# Mutating a nanobody against a Rhodococcus DUF1579 protein

A glutamate stood out at this binding site, a negative charge on a strand in the company of methionine and tryptophan. It belonged to the target, a DUF1579 domain-containing protein from an unclassified Rhodococcus. All structures and binding effects described here were inferred by computation, and none was observed experimentally.

Target sequence (possibly one domain of the protein): MNALGPLLPILGTWNTNGRVVGDGVTVVGTDTYRRLPGESWIAHDVDVVMGTDHVVAHELIGGEHSSGGWAMYAFDSAAQPTLMRLTLQDDATLLLEGDGVRSRLDLRAGTGRMRAEWERVDDGAWAPWMTLTFDRIV

Starting nanobody: EVQLVESGGGLVQAGGSLRLSCAASGSTVSGVSVGWYRQAPGKQRVVVASINRDGIITYSNSVKGRFTISRDNAKNTVYLQMNSLKPEDTAVYYCWLLRSLKFLYWGQGTQVTVSS

Here is the predicted structure of the unmutated complex.
């Protein structure tokens, strides 16, 4: 069981702004991270508009991934949650990866700011797909 | 594993019509966001039409009134009806499916060529 200590800087509610690489589709809304009772899990709620598409997602981050690091379970309209692996790359960068996508989250992209660089597998190679900036509200 | 297979492309004269199909497996097409984008030679991909998870449909200005997106949940298939086609519509058309902000899938694409 991994301690949540390295993840505590992500806690809070964040204004989300970003773009899909290439076509410039915008991503605007909020991301909220809060501790669950029992202190082993963080709930992550996504509430954004991507272009004109309203995206709401619920994720749990914590526990232990079988390959090391923390687990992230995404709960959406699929019958089974999608499992991703979250690891600490250094003292300021988290890597989330699985299911053909990955994100590097820079926890210190500025005062009260995080930045995510998302990539996805395209024709057997990693390609940039979206960039998000998170500005803390609370 | 989510897979999307596009079909229905081809060569058509300006003013004509085509119906594209996107058969999905590994995910339902209901309760998710689905849509179409296209990529013309040497150009960046452009979103054409979408149906969000709440069933709200959106079109780009360039296709509004000419294209109709739909989905058939029983057949697990997404459609794009393309009417009044113009040479500018020439592109590879890709179906996409987004389960959340991060789980985006698309297929191999189907070529649409509109001759003048």
């Amino acid at each position: 069981m991994n301690a949540l200590g390295p993840l505590l800087p992500i806690l809070g509610t964040w204004n989300t702004n970003g773009r899909v690489v290439g076509d410039g589709v915008t991503v605007v809304g909020t991301d909220t991270y809060r501790r669950l009772p029992g202190e082993s899990w963080i709930a992550h709620d996504v509430d954004v508009v991507m272009g004109t598409d309203h995206v709401v997602a619920h994720e749990l981050i914590g526990g232990e991934h079988s390959s090391g690091g923390w687990a992230m379970y995404a709960f959406d309209s699929a019958a089974q949650p999608t499992l991703m692996r979250l690891t600490l790359q250094d003292d300021a960068t988290l890597l989330l990866e699985g299911d053909g996508v990955r994100s590097r989250l820079d926890l210190r992209a500025g005062t009260g700011r995080m930045r995510a660089e998302w990539e996805r597998v395209d024709d057997g190679a990693w390609a940039p797909w979206m960039t998000l900036t998170f500005d803390r509200i609370v | 594993e989510v897979q999307l297979v596009e079909s229905g492309g081809g060569l058509v004269q300006a003013g004509g019509s085509l119906r594209l199909s996107c058969a999905a497996s590994g995910s339902t097409v209901s309760g998710v966001s689905v849509g179409w984008y296209r990529q013309a030679p040497g150009k960046q991909r452009v979103v054409v039409a979408s149906i969000n998870r709440d069933g709200i449909i959106t079109y780009s200005n360039s296709v509004k009134g000419r294209f109709t997106i739909s989905r058939d949940n029983a057949k697990n298939t997404v459609y794009l009806q393309m009417n009044s086609l113009k040479p500018e519509d020439t592109a590879v058309y890709y179906c996409w499916l987004l389960r959340s902000l991060k789980f985006l899938y698309w297929g191999q694409g189907t070529q649409v060529t509109v001759s003048s």

Numbering runs sequentially along each chain, without an antibody scheme. In the starting model, the binder's K102 formed a salt bridge with that glutamate, E59, while its CDR3 neighbours L101, F103 and L104 lay against largely hydrophobic strand residues. Each candidate was made from the best design so far, the incumbent, and compared with it.

## R99->G

The CDR3 mutation R99->G left predicted binding about unchanged, and the starting design remained the incumbent. Arginine had formed a salt bridge with target D76 and a hydrogen bond with T82, whereas glycine only grazed D76 and S77. New hydrogen bonds from binder G26 and S27 to the backbone of that target loop may have compensated.

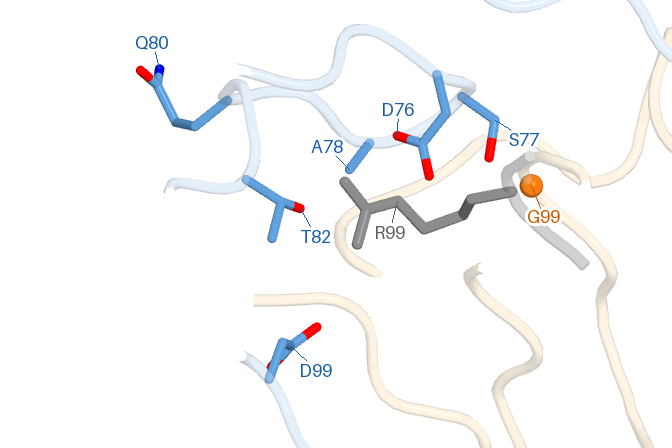
R99->G near target D76, S77 and T82, with the old side chain gray, the new one orange and target residues blue. The close-ups each come from a single predicted structure, whose polar contacts are dashed; some don't hold up in repeat predictions, and the text doesn't count them.

## S33->A and T58->N

With S33->A in CDR1 and T58->N in CDR2, the modelled interface improved. Alanine gave up serine's hydrogen bond to target D53, while binder R53 gained a backbone hydrogen bond to that aspartate. Position 58 only brushed target T52, before and after. These contacts did not clearly explain the gain, but both mutations entered the incumbent.

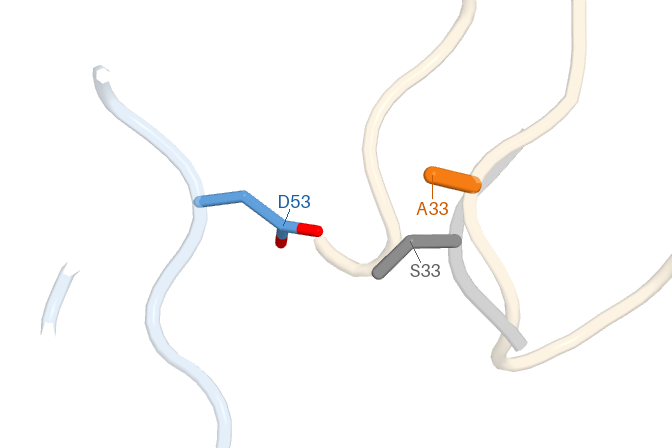
S33->A beside target D53.

## S100->K and K102->Y

Combining S100->K and K102->Y in CDR3 ranked far worse, and the pair was discarded. Serine had lain lightly against target V55, A57 and D76, while K102 had paired with E59 and rested on W118. The candidate had no reliable pose. Both new side chains were bulkier, so crowding was plausible, but neither could be singled out.

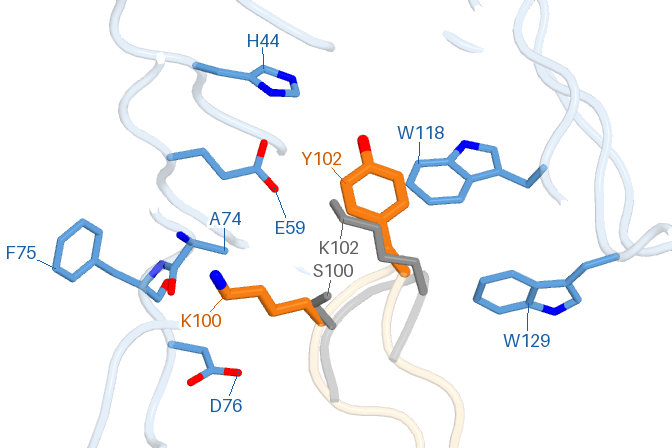
S100->K and K102->Y with target E59, D76 and W118.

## G31->R and L101->F

G31->R in CDR1, together with L101->F in CDR3, was predicted to weaken binding, so the incumbent stayed. Glycine's backbone had hydrogen-bonded to target S77, and leucine had nestled against V27, M50 and M130. This candidate could not be placed with confidence either, leaving the cause unresolved.

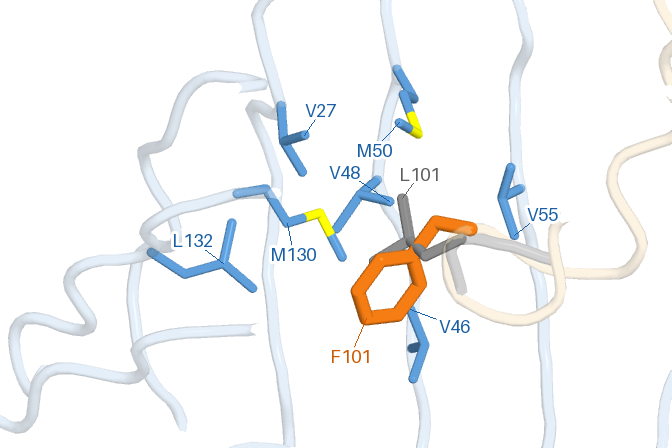
L101->F among target V27, M50 and M130.

## L101->R and L104->Y

The CDR3 pair L101->R and L104->Y ranked far better and was carried forward. Leucine 101 had offered only hydrophobic contact. Arginine still lay against target M50 and M130, exchanged V27 for V46 and L132, and formed a salt bridge with D31. Its long hydrocarbon stem and charged tip seemed suited to a greasy surface bearing an acid.

Leucine 104 had touched target R120 and W129. Tyrosine kept W129, reached V20 and made a backbone hydrogen bond to R120. This candidate alone could not divide the credit between the mutations.

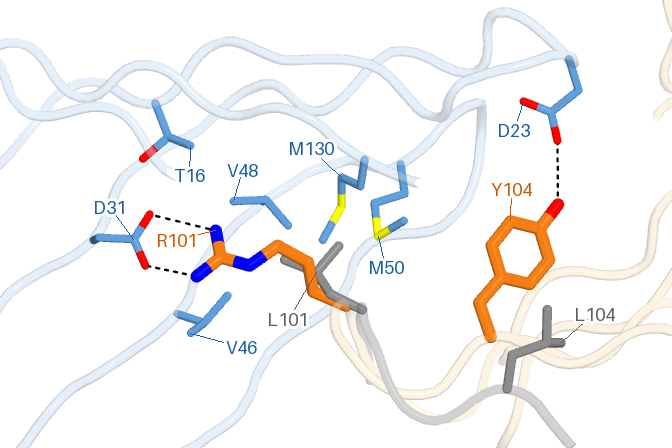
L101->R and L104->Y with target D31, V46, M50 and M130.

## I56->S

I56->S in CDR2 was predicted to strengthen binding and joined the incumbent. Neither side chain made a lasting contact with the target. Nearby, binder N52 gained a hydrogen bond and packing with target T52, although binder L98 lost contact with target D53. The benefit was presumably indirect, perhaps a change in how CDR2 settled.

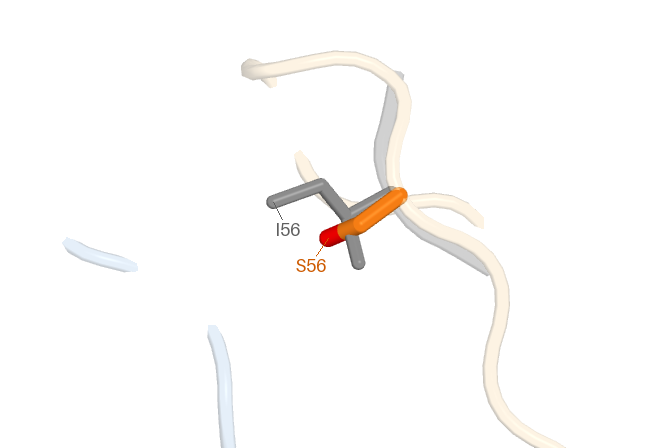
I56->S, with no target residue close enough to be drawn.

## Y104->L

The modelled interface deteriorated sharply with the CDR3 reversion Y104->L, and tyrosine was retained. Leucine still touched target W129 but lost V20 and the backbone hydrogen bond to R120. As a single mutation, this showed that Y104 mattered in the incumbent. Its larger ring probably spanned the surface better and helped position the backbone.

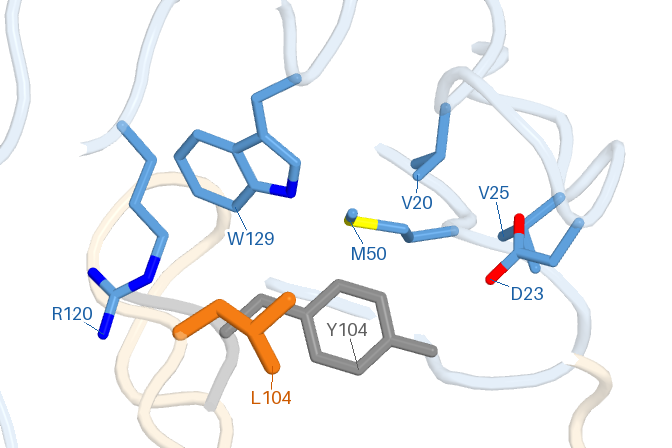
Y104->L near target V20, R120 and W129.

## R101->Y and K102->N

A candidate carrying R101->Y and K102->N in CDR3 ranked worse and was set aside. Salt bridges to target D31 and E59 both became neutral hydrogen bonds. Tyrosine kept arginine's hydrophobic contacts and added V48, while asparagine held W118 but lost M72 and M84. Lost charge pairing was a plausible cause, though either position might have been responsible.

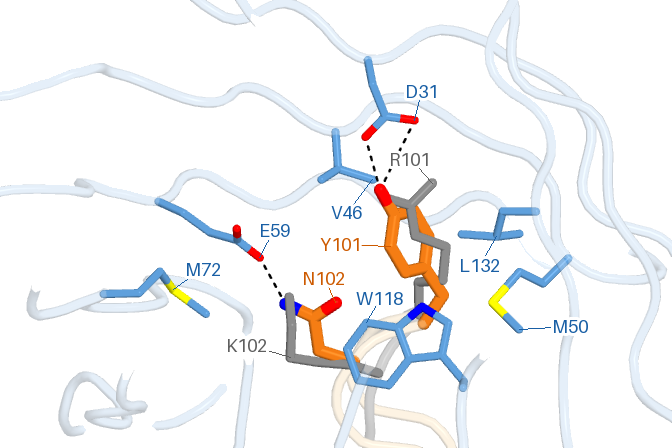
R101->Y and K102->N with target D31, M50, E59 and W118.

## R53->L and R99->I

R53->L in CDR2 with R99->I in CDR3 was predicted to weaken binding greatly, and neither was kept. Binder R53 had formed a salt bridge with target D53, hydrogen-bonded to the H54 backbone and leaned on V55. R99 had engaged target D76, A78 and T82. No dependable pose emerged, and aliphatic side chains could not have supplied either salt bridge. The earlier tolerance of glycine at 99 cast suspicion on position 53, but branched isoleucine might have caused problems of its own.

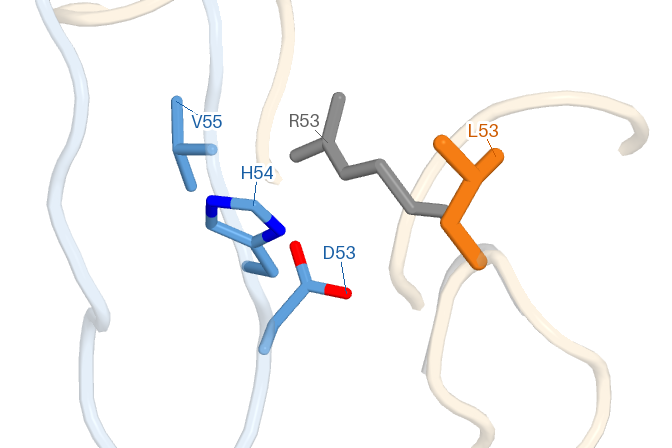
R53->L laid onto the earlier design's pose, beside target D53, H54 and V55.

## R101->Y

On its own, R101->Y again ranked worse, and arginine stayed. Tyrosine hydrogen-bonded to target D31 and made ample contact with V46, V48, M50, M130 and L132, while binder S100 lost its hold on target D76. The comparison suggested that extra packing and a neutral hydrogen bond were a poor trade for the salt bridge.

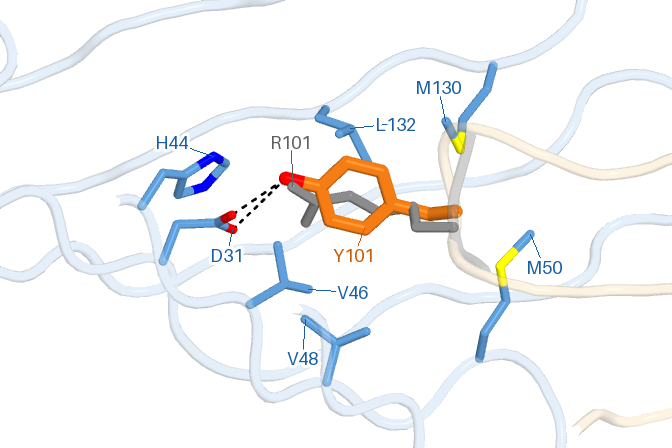
R101->Y among target D31, V46, V48, M50 and L132.

## N58->T

The CDR2 reversion N58->T made no appreciable difference to the ranking, so the incumbent kept asparagine. By this stage N58 hydrogen-bonded to target T52 and packed against it, whereas threonine scarcely reached it. That contact appeared dispensable, hinting that S33->A had supplied the earlier gain, although the background had since changed.

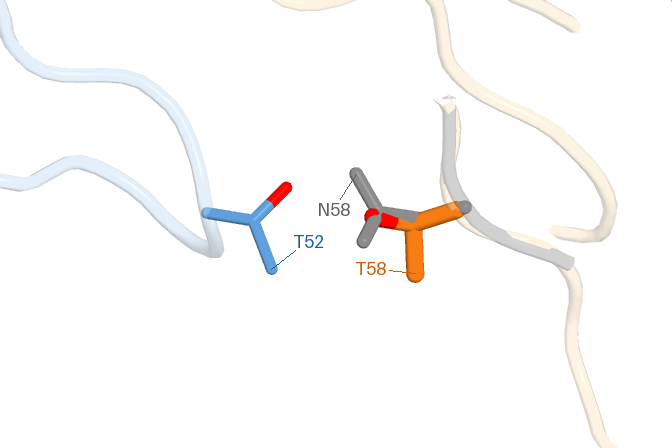
N58->T beside target T52.

## K102->P

Predicted binding held roughly steady with K102->P in CDR3, and lysine was kept. Proline lost the salt bridge to target E59 and the contacts with M72 and M84, retaining W118. Meanwhile binder F103 gained contact with target A74, and binder Y105 hydrogen-bonded to target D99. Those gains or a stiffer loop may have offset the loss. Evidently the model did not require a positive charge here.

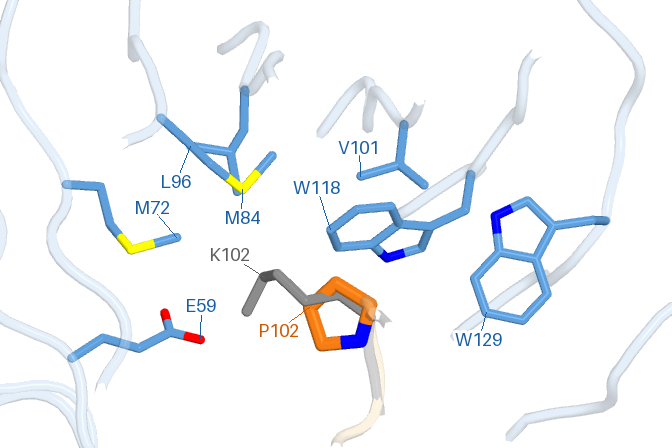
K102->P near target E59, M72, M84 and W118.

## R101->P and F103->Y

With R101->P and F103->Y in CDR3, the modelled interface deteriorated badly, and the incumbent stood. Proline touched target M50 and V55 but lost D31, V46, M130 and L132. Tyrosine at 103 kept phenylalanine's contact with target T82 but not with D99. The result fitted a preference for a long, charged residue at 101, though the added hydroxyl at 103 may also have contributed.

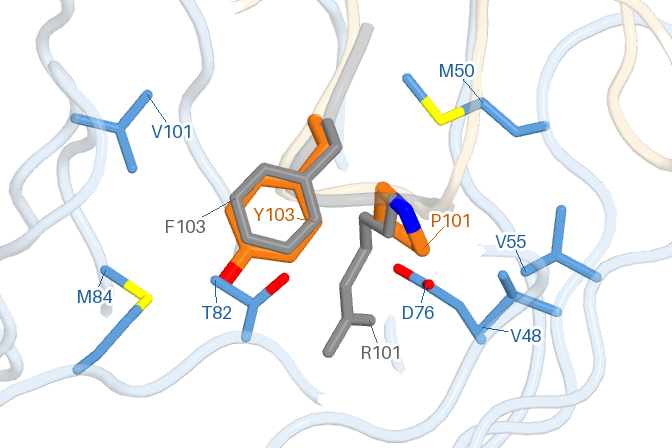
R101->P and F103->Y with target M50, V55 and T82.

## G31->S

G31->S in CDR1 ranked about level with the incumbent and was not adopted. Both residues made only glancing contact with target S77, so this peripheral position seemed to have room for a small side chain without benefiting from it.

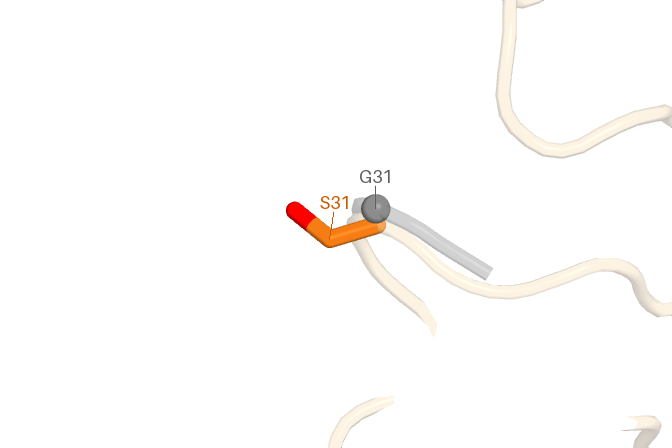
G31->S, with no target residue near enough to appear.

## L98->T and F103->I

The CDR3 mutations L98->T and F103->I together ranked far worse and were dropped. Leucine had rested on target M50 and V55, and phenylalanine on T82 and D99. The candidate lacked a trustworthy pose. Smaller, beta-branched side chains may have covered these surfaces poorly or altered the loop, but their effects were not separated.

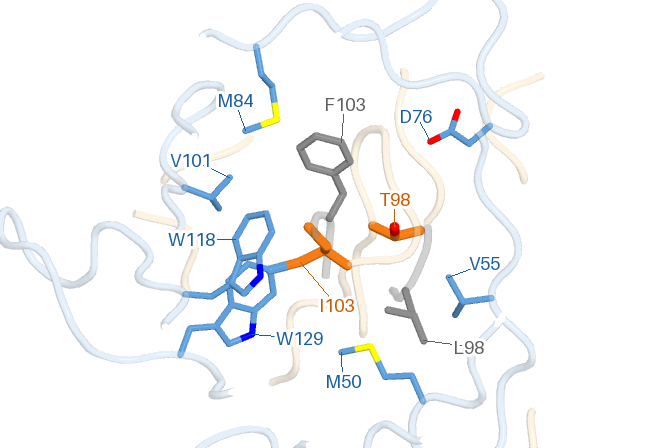
L98->T and F103->I with target M50, V55 and M84.

## The resulting design and the target's preferences

The best design carried S33->A, I56->S, T58->N, L101->R and L104->Y. It ranked far better than the start, with a confidently predicted interface.

Final nanobody: EVQLVESGGGLVQAGGSLRLSCAASGSTVSGVAVGWYRQAPGKQRVVVASINRDGSINYSNSVKGRFTISRDNAKNTVYLQMNSLKPEDTAVYYCWLLRSRKFYYWGQGTQVTVSS

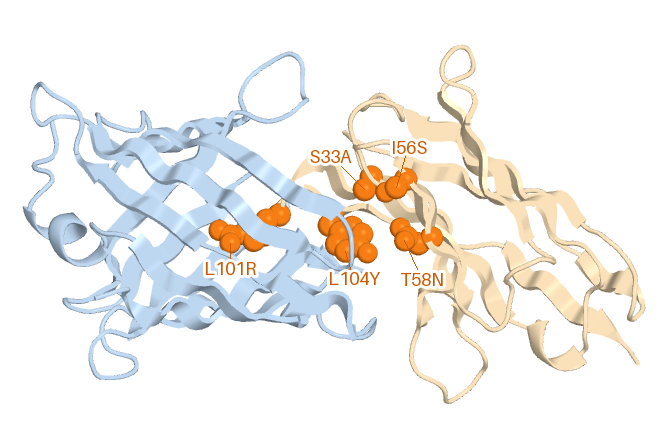
The final complex, with the target pale blue, the binder pale orange and side chains that differ from the start as orange spheres.

The predictions favored an interface carried by CDR3. The clearest preferences were arginine at binder 101, crossing hydrophobic strands to reach target D31, and tyrosine at binder 104, spanning target V20 and W129. Tyrosine at 101 and leucine at 104 were the substitutions most clearly worth avoiding. Small serine was preferred to isoleucine at binder 56, and alanine at 33 had more tentative support.

The predictions also favored keeping binder R53 opposite target D53, and hydrophobic L98 and F103 against the strands, although these were changed only in pairs. They discouraged enlarging binder 100 and 102 together, or 31 and 101 as arginine and phenylalanine. Salt bridges differed in modelled value: those to target D76 and E59 could each be given up with little change, whereas every candidate that surrendered the one to D31 ranked worse.